# Side-chain changes in an antibody Fv modelled against a rhodanese domain

The target is the rhodanese domain of the tRNA sulfurtransferase from Edwardsiella ictaluri.

Target sequence: LAEGDVVLDIRAPDEQEAKPLQLADSEVICLPFYKLANAFGDLDQVRRYVLYCDRGVMSRLQALYLREQGYDNVRVYRP

Starting Fv: VH: EVKLVESGPELKKPGETVKISCKASGFTFTSFDINWVKQAPGKGLKWMGWIYAGLGIQTYADDFKGRFAFSLETSASTAYLQINNLKNEDTATYFCARINVNSNSFAYWGQGTTLTVSS VL: DIVMTQAPATLSVTPGDRVSLSCRASQSIGKYLYWYQQKSHESPRLLLKYASTLESGIPSRFSGSGSGSDFTLTINSVEPEDVGMYYCQNFRFERYTFGGGTKLEIK

The site spans helix, strand and loop residues, mainly from Pro13 to Asp44, and mixes charged and nonpolar side chains. Binder residues are prefixed H: (heavy) or L: (light) and numbered sequentially along each chain; target residues have no prefix.

All structures and effects on binding come from computation, not experiment. Each variant is compared with its parent, the best design so far. The starting Fv cannot be placed reliably on the target.

## H:Asp33→Glu + H:Leu55→Gln + H:Val101→Leu

In this variant, the predicted interaction with the target is weakened. The changes lengthen an acid in CDR-H1, add polarity to CDR-H2 and enlarge a nonpolar residue in CDR-H3. Neither design docks convincingly, so contacts cannot explain the loss.

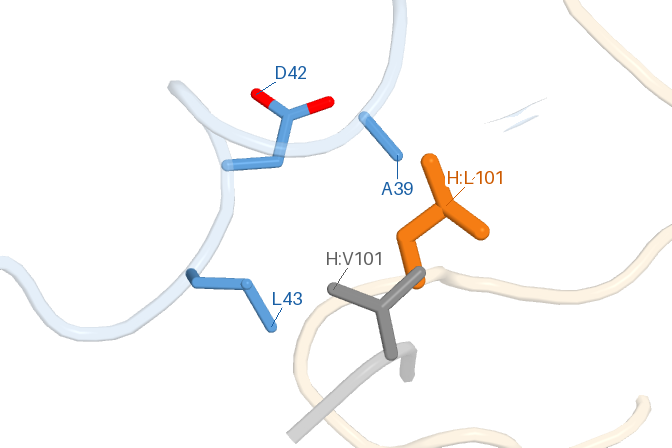
H:Val101→Leu near Ala39, Asp42 and Leu43, with the old side chain gray, the new one orange and target residues blue. The close-ups each come from a single predicted structure, whose polar contacts are dashed; the text follows the consensus of the predictions, so the two can differ.

## H:Tyr52→Phe + L:Tyr32→Lys + L:Glu94→Asp

In terms of predicted binding, this set is a step backward from the parent. CDR-H2 loses a hydroxyl, CDR-L1 trades a ring for a cation, and a CDR-L3 acid is shortened. Placement remains uncertain, leaving the cause open.

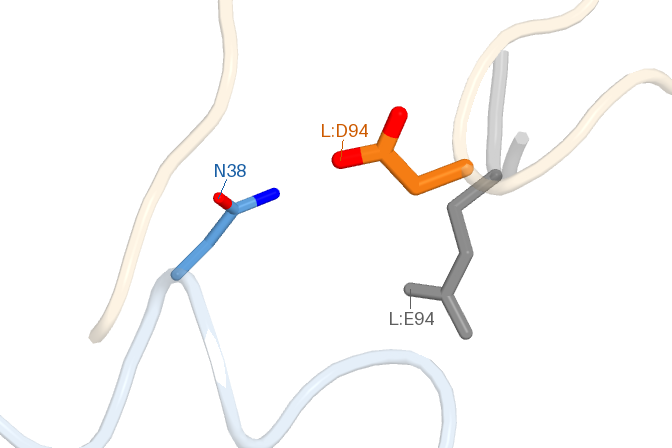
L:Glu94→Asp with Asn38, the parent overlaid on the variant's pose.

## H:Phe32→Tyr + H:Val101→Leu + L:Glu94→Met

Predicted affinity rises, and this variant becomes the parent. A defined binding mode emerges: H:Tyr32 in CDR-H1 hydrogen-bonds to Asp42, H:Leu101 rests against Ala39, and L:Met94 meets Pro13 and Cys30. An added donor plausibly suits the carboxylate, and methionine the nonpolar patch. H:Leu101 also appeared in the first variant, so it does not guarantee a gain.

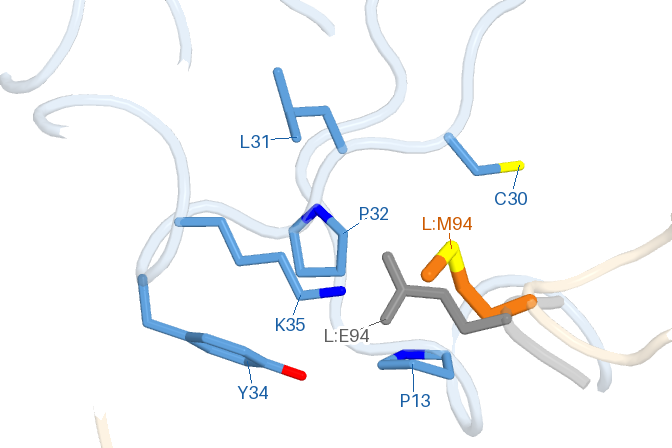
L:Glu94→Met among Pro13, Cys30 and Pro32.

## H:Leu101→Phe + H:Asn104→Val + L:Tyr32→Arg

The modelled interaction is greatly weakened, and the docking becomes unreliable. In the parent, H:Leu101 contacts Ala39, H:Asn104 grazes Ile29 and Cys30, and L:Tyr32 hydrogen-bonds to the Val28 backbone. A rigid ring may fit poorly at Ala39, and flexible arginine may not preserve that bond.

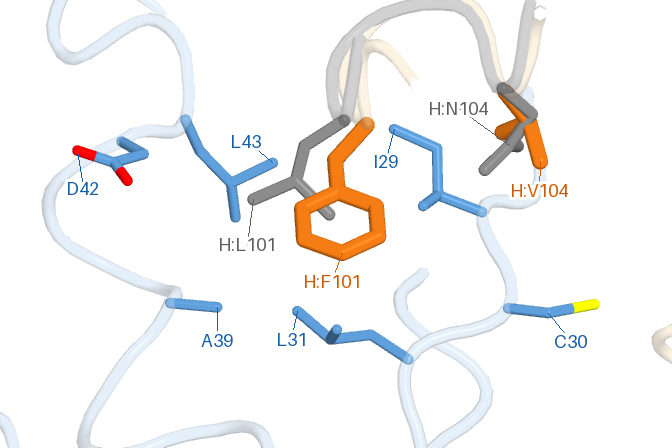
H:Leu101→Phe and H:Asn104→Val on the parent's pose, with Ile29, Cys30 and Ala39.

## H:Thr30→Tyr + H:Trp50→Ile + L:Phe93→Gln

For predicted binding, these changes are a setback, with no dependable pose. H:Thr30 bonds to Asn38 through its backbone, and H:Trp50 only brushes Pro13. L:Phe93 covers Gln16, Glu17 and Pro20, so losing its broad ring is a plausible, though unisolated, cause.

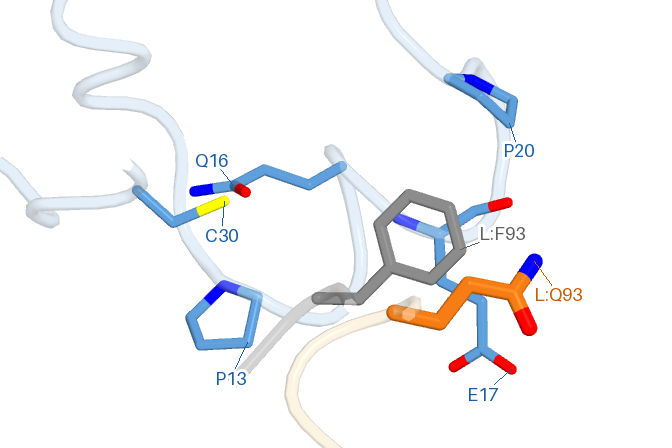
L:Phe93→Gln on the parent's pose, beside Gln16, Glu17 and Pro20.

## H:Asn102→Trp + H:Asn104→Leu + L:Tyr32→Val

Computed affinity falls sharply, and the complex is poorly defined. The parent's H:Asn102 hydrogen-bonds to the Asp42 and Asp44 backbones while lying against Leu43 and Asp44. Tryptophan is probably too bulky for that arrangement. Leucine also replaces the amide near Ile29, and valine likely cannot reach Val28.

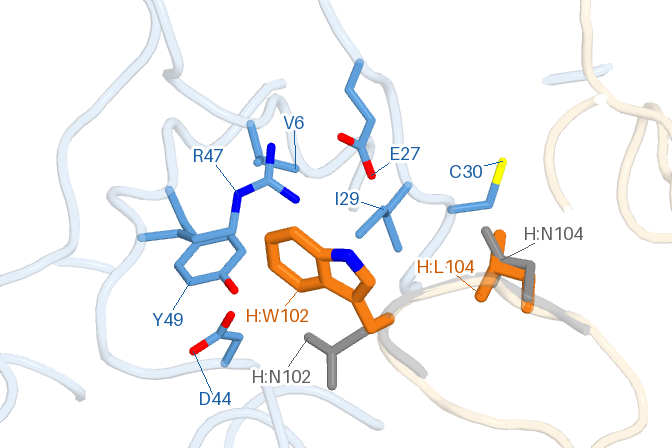
H:Asn102→Trp and H:Asn104→Leu on the parent's pose, with Ile29, Cys30 and Asp44.

## H:Tyr52→Gly + H:Asn104→Ser + L:Tyr32→Gly

The predicted interaction is much weaker, and no clear placement survives. H:Tyr52 lies along Tyr34 and Lys35 and bonds to the Tyr34 backbone. The glycines remove this side chain and the one facing Val28, and may loosen both loops. Serine shortens an already marginal contact.

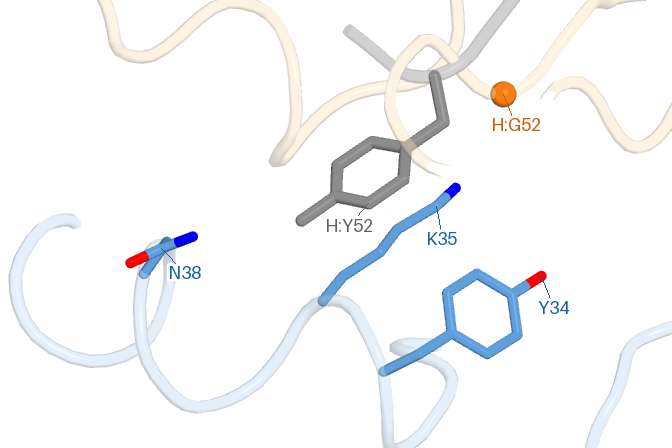
H:Tyr52→Gly beside Tyr34, Lys35 and Asn38.

## H:Ser31→Ile + H:Leu55→Phe + L:Phe93→Asp

In modelled binding, this variant trails the parent and docks ambiguously. Isoleucine lacks the hydroxyl of H:Ser31, which bonds to the Asn38 backbone, and phenylalanine adds bulk where H:Leu55 meets Tyr34. L:Asp93 gives up the ring and may also repel Glu17.

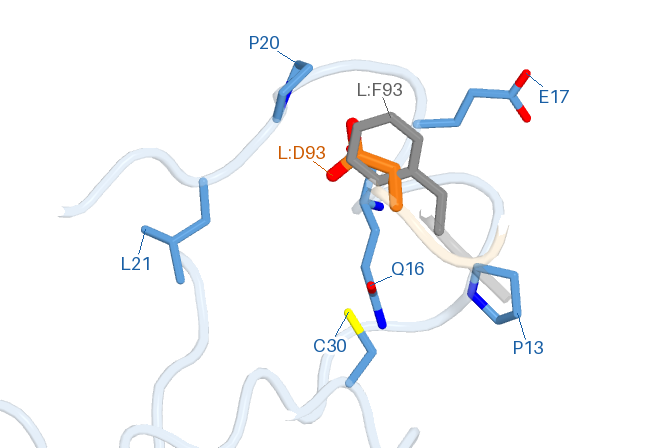
L:Phe93→Asp near Gln16, Glu17 and Pro20.

## H:Leu55→Ser + H:Leu101→Arg + L:Arg92→Asn

Expected affinity drops steeply, leaving the pose unresolved. Serine shrinks the residue against Tyr34, while arginine brings length and charge to the nonpolar Ala39 contact. These seem likelier causes than replacing L:Arg92, which hardly reaches Pro20.

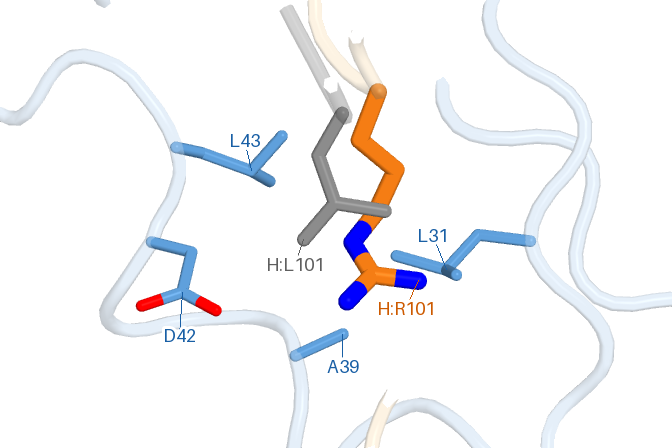
H:Leu101→Arg near Ala39, Asp42 and Leu43.

## H:Tyr32→Phe + L:Phe91→Tyr + L:Met94→Asp

The computed interaction is weakened, and the orientation becomes uncertain. H:Phe32 lacks the hydroxyl for Asp42. In CDR-L3, a hydroxyl is added to the ring touching Cys30, and an acid replaces the methionine against Pro13 and Cys30. This patch may tolerate polarity poorly.

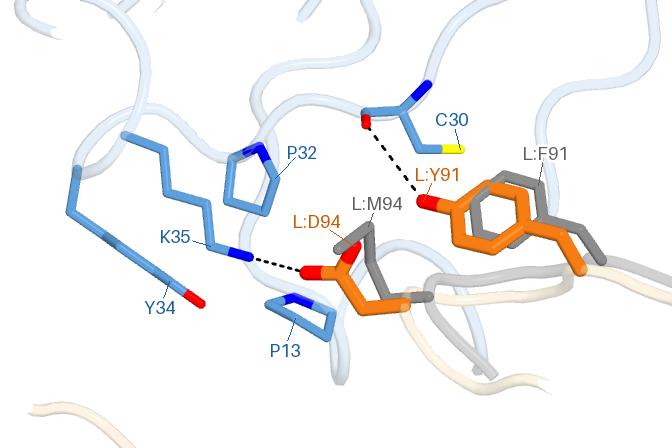
L:Met94→Asp and L:Phe91→Tyr with Pro13, Cys30 and Pro32.

## H:Tyr52→Gln + L:Tyr32→Met + L:Phe93→Arg

For predicted binding, this is a large step backward, without a credible pose. Rings that engage Tyr34, Val28 and Pro20, respectively, all give way to flexible chains. Arginine could in principle pair with Glu17, but any such benefit is evidently insufficient.

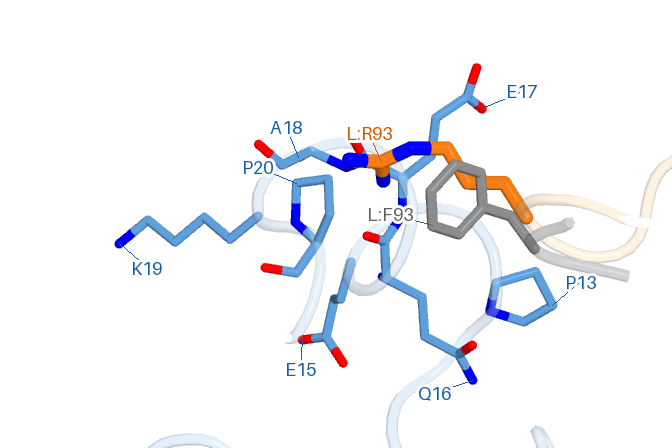
L:Phe93→Arg on the parent's pose, near Gln16, Glu17 and Pro20.

## H:Ser31→Asp + H:Asn104→Gln + L:Phe91→Pro

Predicted affinity rises markedly, and all three changes are carried forward. The longer H:Gln104 settles against Ile29. L:Pro91 gives up the Cys30 contact, but L:Arg92 gains a hydrogen bond to the Leu21 backbone and L:Met94 reaches Pro32, suggesting that proline reshapes CDR-L3. H:Asp31 still touches Asn38, but loses the hydrogen bond and sits near the like-charged Asp42, so it may be merely tolerated.

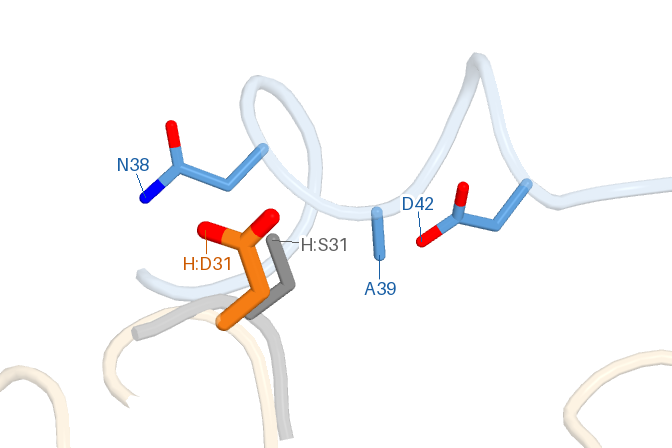
H:Ser31→Asp beside Asn38, Ala39 and Asp42.

## H:Tyr32→Phe + H:Leu55→Phe + L:Phe93→Leu

Against the new parent, the modelled interaction is severely weakened and the docking is doubtful. The donor to Asp42 is again removed, and a ring again replaces the leucine at Tyr34. L:Leu93 stays nonpolar but probably covers Gln16, Glu17 and Pro20 less well than a flat ring.

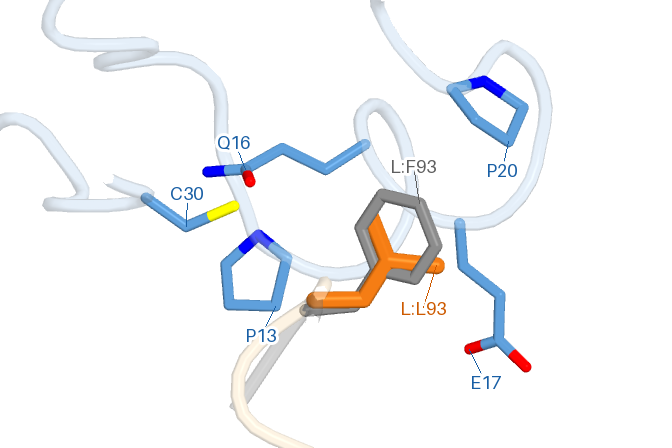
L:Phe93→Leu with Gln16, Glu17 and Pro20.

## H:Leu101→Phe + H:Asn102→Leu + L:Tyr50→Met

In computed binding, this set falls far behind the parent, with no settled placement. H:Leu102 resembles asparagine in size but lacks an amide for the Asp42 and Asp44 backbones. In CDR-L2, methionine cannot reproduce the hydrogen bond from L:Tyr50 to Glu27. The added bulk at Ala39 may also contribute.

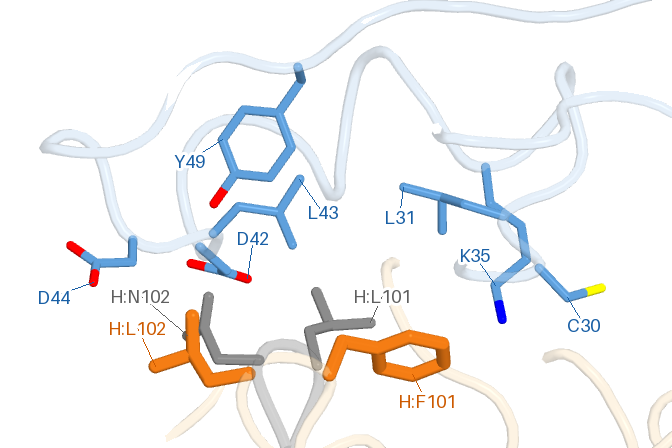
H:Asn102→Leu and H:Leu101→Phe on the parent's pose, with Asp42, Leu43 and Asp44.

## H:Asp33→Ser + L:Tyr50→Leu + L:Arg92→Lys

Predicted affinity falls substantially, and the binding mode is unclear. Serine cannot form the salt bridge from H:Asp33 to Lys35, and leucine offers Glu27 no donor. L:Lys92 retains the charge but may not maintain arginine's bond to the Leu21 backbone.

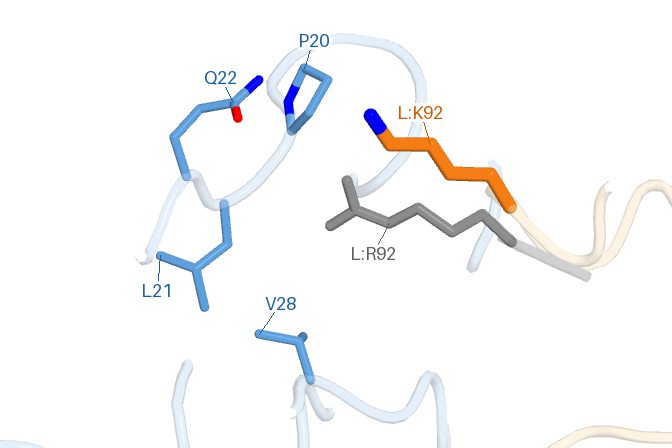
L:Arg92→Lys on the parent's pose, near Pro20, Leu21 and Gln22.

## H:Asp33→Glu + H:Leu55→Gln + H:Ser103→Asp

The predicted interaction is strengthened, and the changes are kept. H:Glu33 preserves the Lys35 salt bridge and adds packing against that lysine. H:Gln55 exchanges packing on Tyr34 for a hydrogen bond to its backbone. H:103 makes no persistent contact before or after, although H:Leu101 now reaches Leu43 and H:Asp31 touches Asp42. The first two changes also appeared in the unsuccessful first variant, so their value may depend on the surrounding residues.

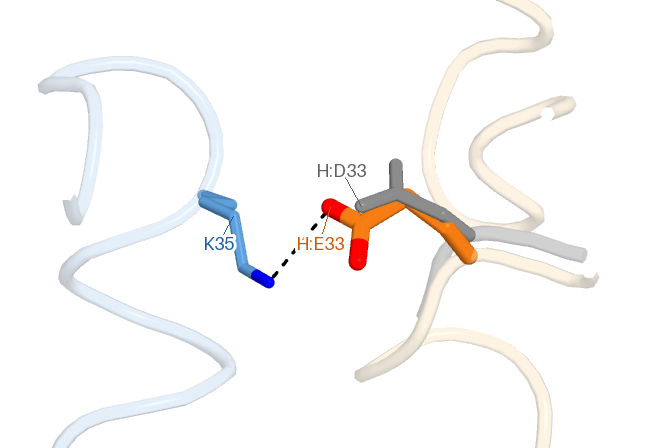
H:Asp33→Glu beside Lys35.

## The resulting design

This last variant is the best overall. It is predicted to bind far better than the start, with a moderately confident interface.

Final Fv: VH: EVKLVESGPELKKPGETVKISCKASGFTFTDYEINWVKQAPGKGLKWMGWIYAGQGIQTYADDFKGRFAFSLETSASTAYLQINNLKNEDTATYFCARINLNDQSFAYWGQGTTLTVSS VL: DIVMTQAPATLSVTPGDRVSLSCRASQSIGKYLYWYQQKSHESPRLLLKYASTLESGIPSRFSGSGSGSDFTLTINSVEPEDVGMYYCQNPRFMRYTFGGGTKLEIK

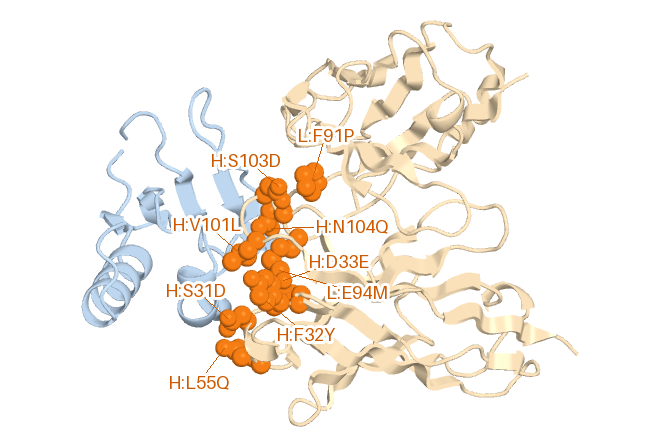
The whole complex, with the target pale blue, the binder pale orange and side chains that differ from the start as orange spheres.

## What the predictions favor

Because every variant combines changes, these preferences are inferences. On the heavy chain, the predictions favor an acid at H:33 for Lys35, tyrosine at H:32 for Asp42, and tyrosine at H:52 for Tyr34, Lys35 and Asn38. H:Gln55 and H:Ile57 also engage Tyr34. CDR-H3 is suited by leucine at H:101 against Ala39 and Leu43, a compact amide at H:102 for the Asp44 backbone, and glutamine at H:104 against Ile29.

On the light chain, they favor tyrosines at L:32 and L:50 for the Val28 backbone and Glu27, phenylalanine at L:93 over Gln16, Glu17 and Pro20, and methionine at L:94 against Cys30 and Pro32. Proline at L:91 may help shape that loop.

The predictions disfavor replacing these aromatic residues, removing the partners of Glu27, Lys35 or Asp42, enlarging H:101 or H:102 further, and placing charge at H:101, L:93 or L:94.